Mutations in a minibinder against RlpA

The target is the probable endolytic peptidoglycan transglycosylase RlpA from Actinomycetota.

Target sequence: MGLVLALTVASAALAHHRVLRGRAYYYSSQYVGQTMACGGRYQHDKMVAAHRTLPCGTRLRVKNVRNGRRVTVTVKDRGPFGDDDFILDLSRGAAKKLRFVRAGTARVRAVVLHN

Starting binder sequence: MEKIYAELKNGERIEISEKDYEDIKEILKDPLVSAGIISGRYYLIKLSDGEVVHLQMRNVKKLVR

All structures and binding effects described here, however reasonable they seem, are computed rather than measured.

1. The first mutant has leucine in place of both Ile38 and Ser39, phenylalanine in place of Arg41 and glutamine in place of Tyr43. It is predicted to bind worse than the starting design, which remains the baseline. No reliable binding geometry emerges. The binder's Tyr43 rests against target Phe81 and Gly82, and losing its ring is one possible cost.

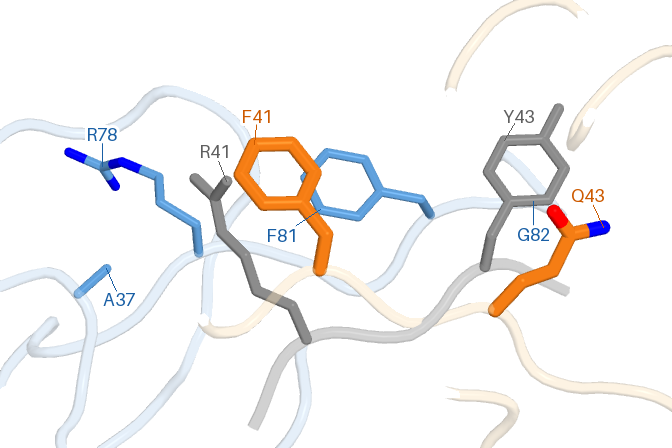
Phenylalanine in place of Arg41 and glutamine in place of Tyr43 near target Arg78, Phe81 and Gly82, with old side chains gray, new ones orange and target residues blue. Throughout, dashed lines are the polar contacts of just the one model drawn; the description keeps to bonds found in a majority of the models.

2. Proline in place of Arg41, asparagine in place of Gln56 and lysine in place of Arg58 are together computed to be unfavorable. In the baseline, both arginines only graze the target, while Gln56 hydrogen-bonds to target Tyr31. The shorter asparagine might miss that bond, but the mutant's placement is too uncertain to tell.

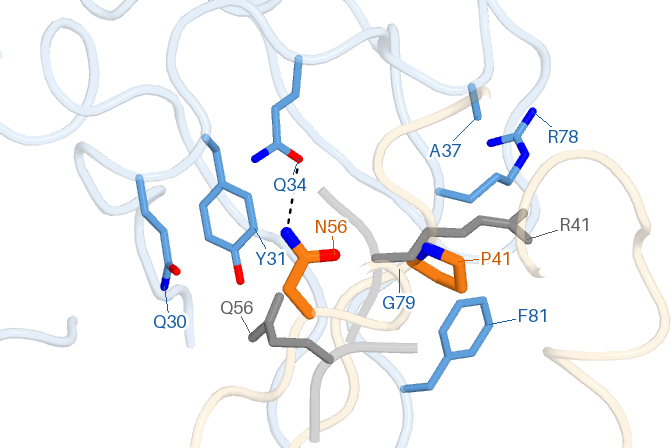
Proline in place of Arg41 and asparagine in place of Gln56, with target Tyr31, Arg78 and Phe81.

3. Phenylalanine in place of Arg41, histidine in place of Leu44 and methionine in place of Arg58 are predicted to strengthen binding, and this mutant becomes the baseline. Two marginal arginines give way to side chains that pack: Phe41 against target Arg78 and Phe81, and Met58 against target Gln30, Tyr31 and Gln34. His44 keeps the leucine's backbone bond to target Phe81 and adds bonds to Asp83 and Asp89, while the binder's Tyr42 loses its own bond to Asp89. Broader packing may explain the gain, though no single mutation can be credited.

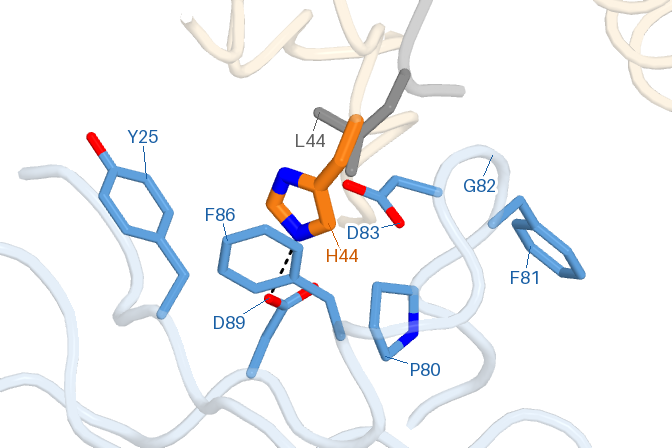
Histidine in place of Leu44, with target Tyr25, Phe81, Asp83 and Asp89.

4. With tyrosine in place of both Phe41 and Met57 and tryptophan in place of His54, the design is expected to be a much weaker binder. It cannot be placed on the target with confidence. The binder's His54 lies against target Tyr25 and Phe86, where a bulky indole may not fit.

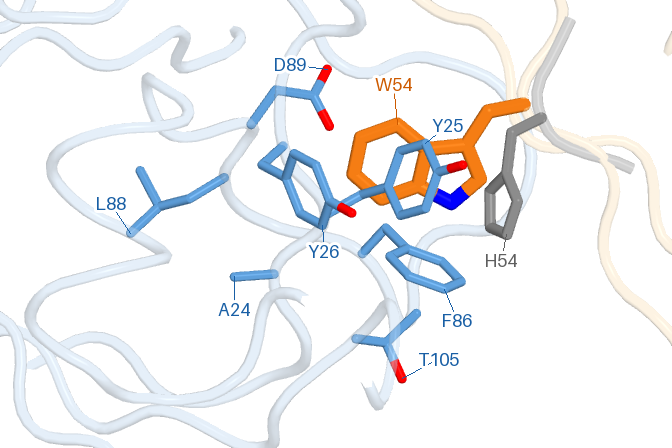
Tryptophan in place of His54, overlaid on the baseline pose, with target Tyr25, Phe86 and Asp89.

5. Proline in place of Phe41, combined with leucine in place of His44, is predicted to weaken binding greatly. The mutations remove the ring lying on target Arg78 and Phe81 and the imidazole bonded to target Asp89, and no dependable pose remains. The binder may need those contacts in its present setting, which still has tyrosine at position 42.

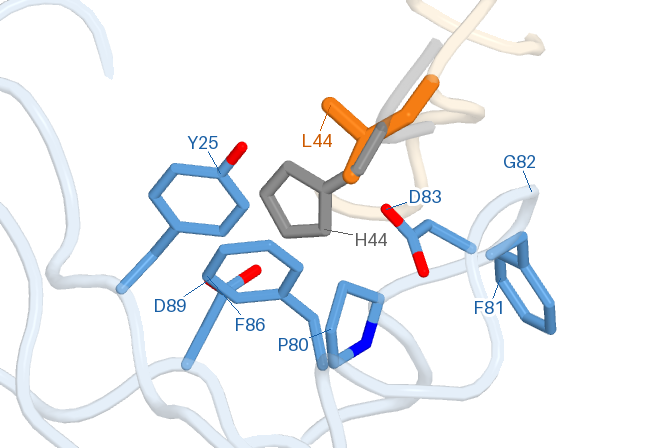
Leucine in place of His44, with target Tyr25, Phe81 and Asp89.

6. This mutant carries methionine in place of Ile27, arginine in place of Lys46, tyrosine in place of Val52 and phenylalanine in place of Asn59. The set is computed to be strongly unfavorable. The original residues touch target Phe81, Asp83, Phe86 and Gln30, respectively. Tyrosine could crowd Phe86, and phenylalanine cannot supply asparagine's side-chain hydrogen bond, but without a trustworthy pose the cause stays open.

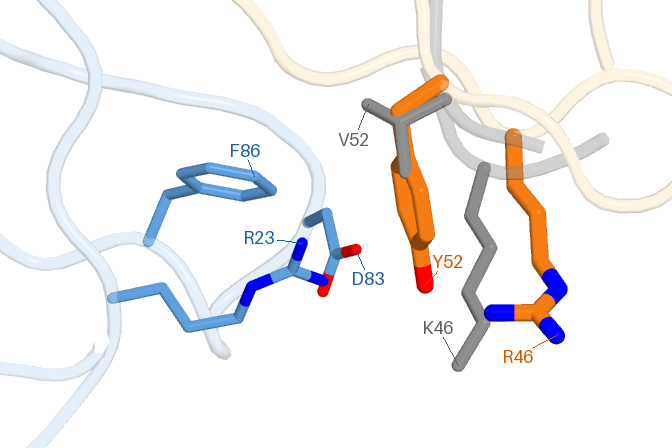
Tyrosine in place of Val52 and arginine in place of Lys46, overlaid on the baseline pose, with target Arg23, Asp83 and Phe86.

7. Glutamate in place of Asp23, proline in place of Tyr42, leucine in place of His44 and isoleucine in place of Val52 give a mutant predicted to bind better. All are carried forward. Pro42 gives up the tyrosine's bonds to target Tyr26 and Ser28 but keeps the backbone bond to Phe81, nestling against Tyr27, Ala50, Pro80 and Asp89. Leu44 retains packing on target Tyr25, Pro80 and Phe86, though it loses the bonds to Asp83 and Asp89. Ile52 adds a backbone bond to target Tyr25, and Glu23 reaches target Phe81. In the new baseline the binder's His54 bonds to Asp89, which may make histidine dispensable at position 44.

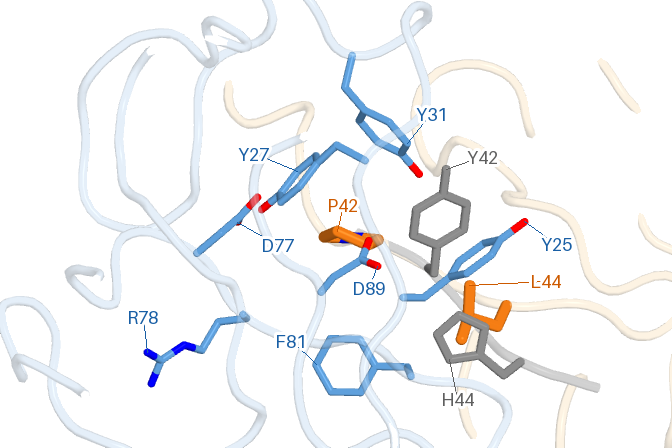
Proline in place of Tyr42 and leucine in place of His44, with target Tyr25, Tyr27, Phe81 and Asp89.

8. Lysine in place of His54 and asparagine in place of Gln56 are predicted to weaken binding sharply. The model finds no convincing arrangement. In the baseline, Gln56 contacts target Gln30 and Tyr31, while His54 sits among target Tyr25, Tyr27 and Tyr31 and bonds to Asp89. Lysine could pair with the aspartate, but probably fills this aromatic site less well than a flat ring.

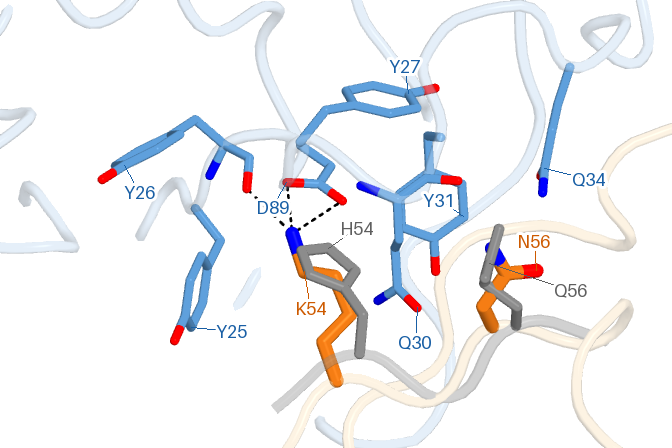
Lysine in place of His54 and asparagine in place of Gln56, with target Tyr25, Tyr27, Gln30, Tyr31 and Asp89.

9. Next come glutamate in place of Asp20, lysine in place of both Ile27 and Phe41, and leucine in place of Ile52. The result is expected to be a far weaker binder, with no settled pose. The binder's Ile27 and Phe41 both cover target Phe81, so two lysines would bring charge to a nonpolar contact, and Lys41 might also repel target Arg78.

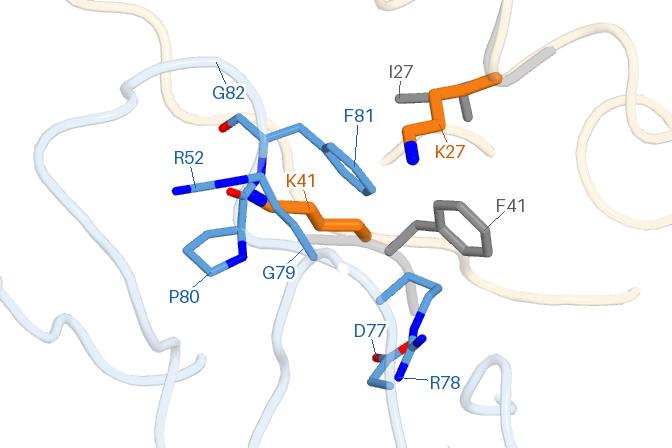
Lysine in place of Phe41 and Ile27, overlaid on the baseline pose, with target Arg78, Pro80 and Phe81.

10. Valine in place of both Pro42 and Ile52, with glutamate in place of both Tyr43 and Leu44, is computed to be highly unfavorable. The mutant's position is unresolved. Binder residues 42 to 44 normally wrap around target Pro80 and Phe81, and two carboxylates would probably be poorly accommodated on this largely nonpolar patch, flanked by target Asp83 and Asp89.

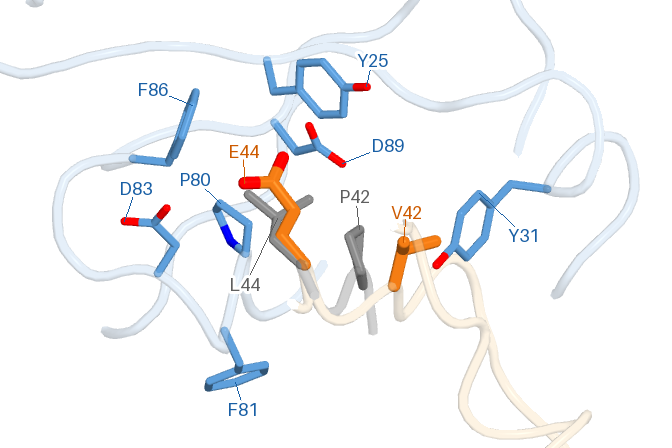
Valine in place of Pro42 and glutamate in place of Leu44, overlaid on the baseline pose, with target Pro80, Phe81, Asp83 and Asp89.

11. A mutant with alanine in place of Gly40, tyrosine in place of Phe41, arginine in place of Tyr43 and valine in place of Ile52 is predicted to bind much worse. Its docking is uncertain. The binder's Gly40 makes a backbone bond to target Thr35, possibly in a conformation that disfavors a side chain, and the Tyr43 ring again disappears from beside target Phe81.

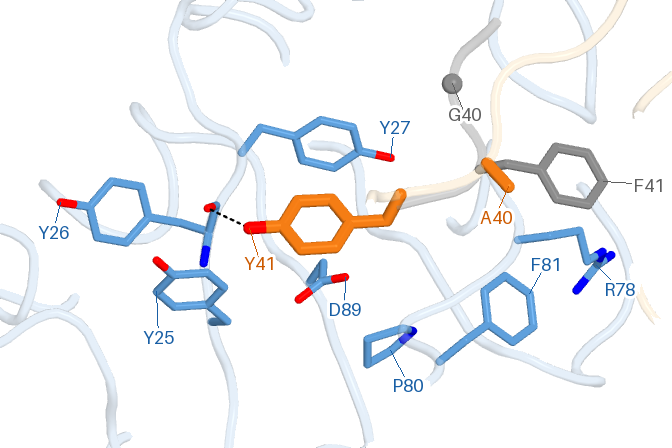
Tyrosine in place of Phe41 and alanine in place of Gly40, with target Arg78, Pro80 and Phe81.

12. Proline in place of Phe41 and asparagine in place of Gln56 yield what is expected to be a stronger binder, and it becomes the baseline. Pro41 still meets target Arg78 and Phe81 but loses contact with Ala37 and Asp77. Asn56 preserves the glutamine's contacts with target Gln30 and Tyr31. The contacts do not explain the gain, although consecutive prolines may stiffen the loop in a suitable shape. Both mutations appeared in earlier mutants that fared poorly, so their value seems to depend on their neighbors.

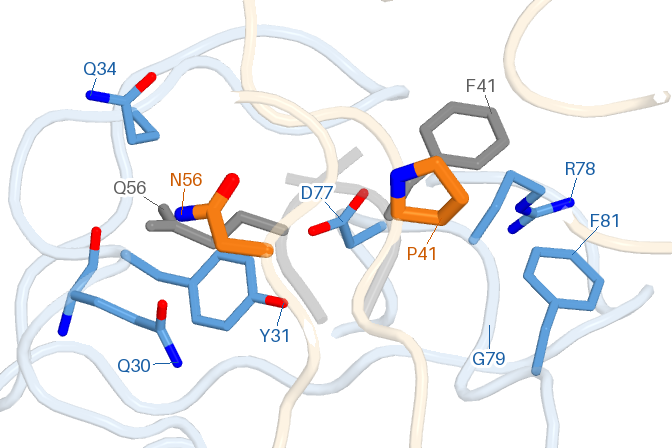
Proline in place of Phe41 and asparagine in place of Gln56, with target Gln30, Tyr31, Arg78 and Phe81.

13. Tryptophan in place of Gly40 and leucine in place of Val53 are computed to be very unfavorable. The indole merely brushes target Tyr31 and Gln34, and Leu53 loses the valine's faint contact with target Tyr25. Contacts elsewhere are both gained and lost, explaining little, and the cost may be strain in the binder's loop.

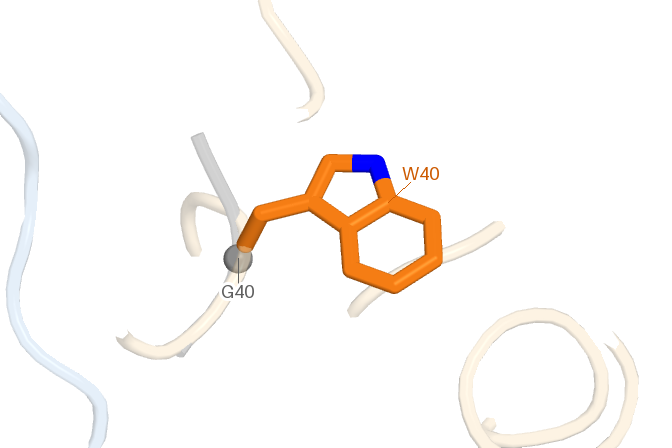
Tryptophan in place of Gly40, with no target residue near enough to be drawn.

14. With arginine in place of Lys19 and serine in place of Asn56, the design is predicted to bind far worse. Arg19 gains a salt bridge to target Asp84. Ser56 still touches target Gln30 and Tyr31 but trades the bond to the Gln30 backbone for one to Gln34. That backbone bond, which both glutamine and asparagine can make, may matter more than a peripheral ion pair.

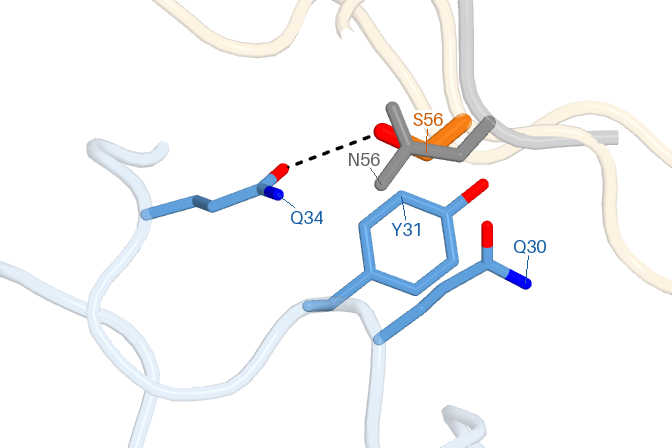
Serine in place of Asn56, with target Gln30, Tyr31 and Gln34.

15. Tyrosine in place of both Pro41 and His54, proline in place of Asn56 and arginine in place of Met58 are predicted to weaken binding considerably. Tyr41 adds contact with target Ala37, Arg58 stays on target Gln34, and Tyr54 keeps the bond to target Asp89 while adding one to Tyr26. However, positions 54 and 56 both lose their bonds to target Gln30, and the extra packing apparently does not compensate.

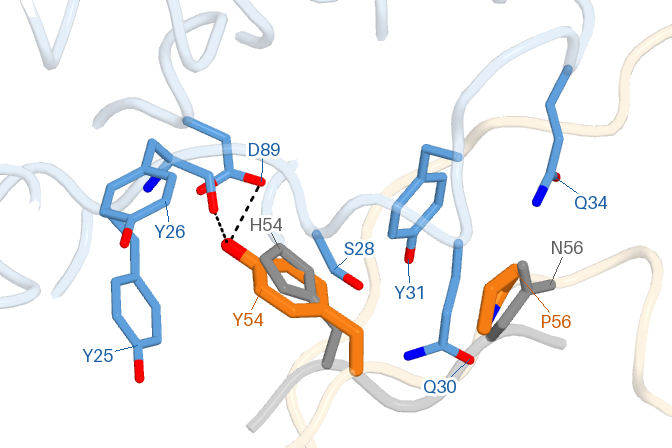
Tyrosine in place of His54 and proline in place of Asn56, with target Tyr25, Gln30, Tyr31 and Asp89.

16. Tyrosine in place of both Pro42 and His54, arginine in place of Tyr43 and proline in place of Asn56 give a design expected to be a much weaker binder. No credible complex results. The mutations alter both the loop that holds target Phe81 and the residues bonded to target Gln30, probably disturbing two anchors at once.

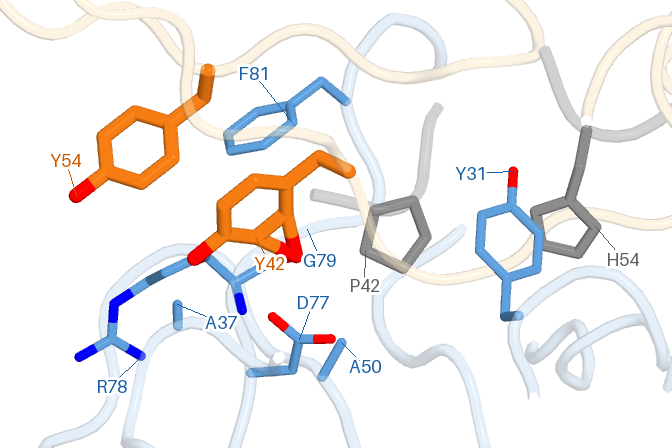
Tyrosine in place of Pro42 and His54, with target Tyr31, Ala50, Arg78 and Phe81.

The best design overall is mutant 12, which is predicted to bind far better than the starting design and has a confidently modelled interface. It carries Glu23, Pro41, Pro42, Ile52, Asn56 and Met58, with position 44 back to leucine.

Final binder sequence: MEKIYAELKNGERIEISEKDYEEIKEILKDPLVSAGIISGPPYLIKLSDGEIVHLNMMNVKKLVR

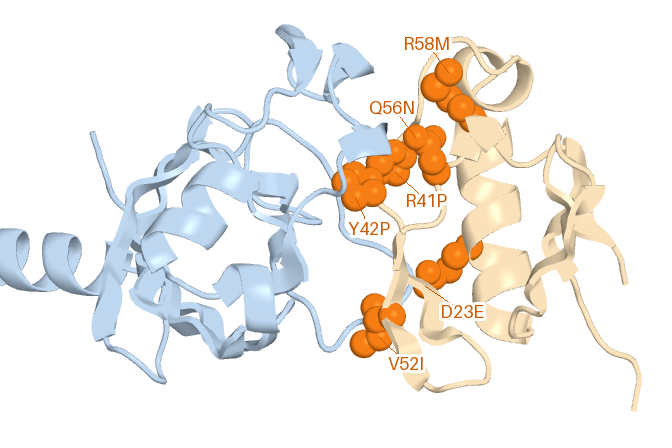
The final complex, with the target pale blue, the binder pale orange and side chains that differ from the start as orange spheres.

Against this target, the predictions favor a compact, uncharged segment at binder positions 41 to 44. Prolines at 41 and 42 and tyrosine at 43 surround target Pro80 and Phe81, leucine at 44 lies on target Tyr25 and Phe86, and the backbones of 42 and 44 hydrogen-bond to Phe81. Isoleucine at 52 extends the nonpolar contact with Phe86. They also favor histidine at 54, set among the target's tyrosines and bonded to Asp89, an amide at 56 that reaches the backbone of target Gln30, and methionine at 58 against target Gln34.

The computed results argue against introducing charge at binder positions 41 to 44, adding a side chain at 40, or replacing Tyr43 or His54. Every mutation was tested alongside others, so these preferences are inferences that apply most safely to the combination as a whole.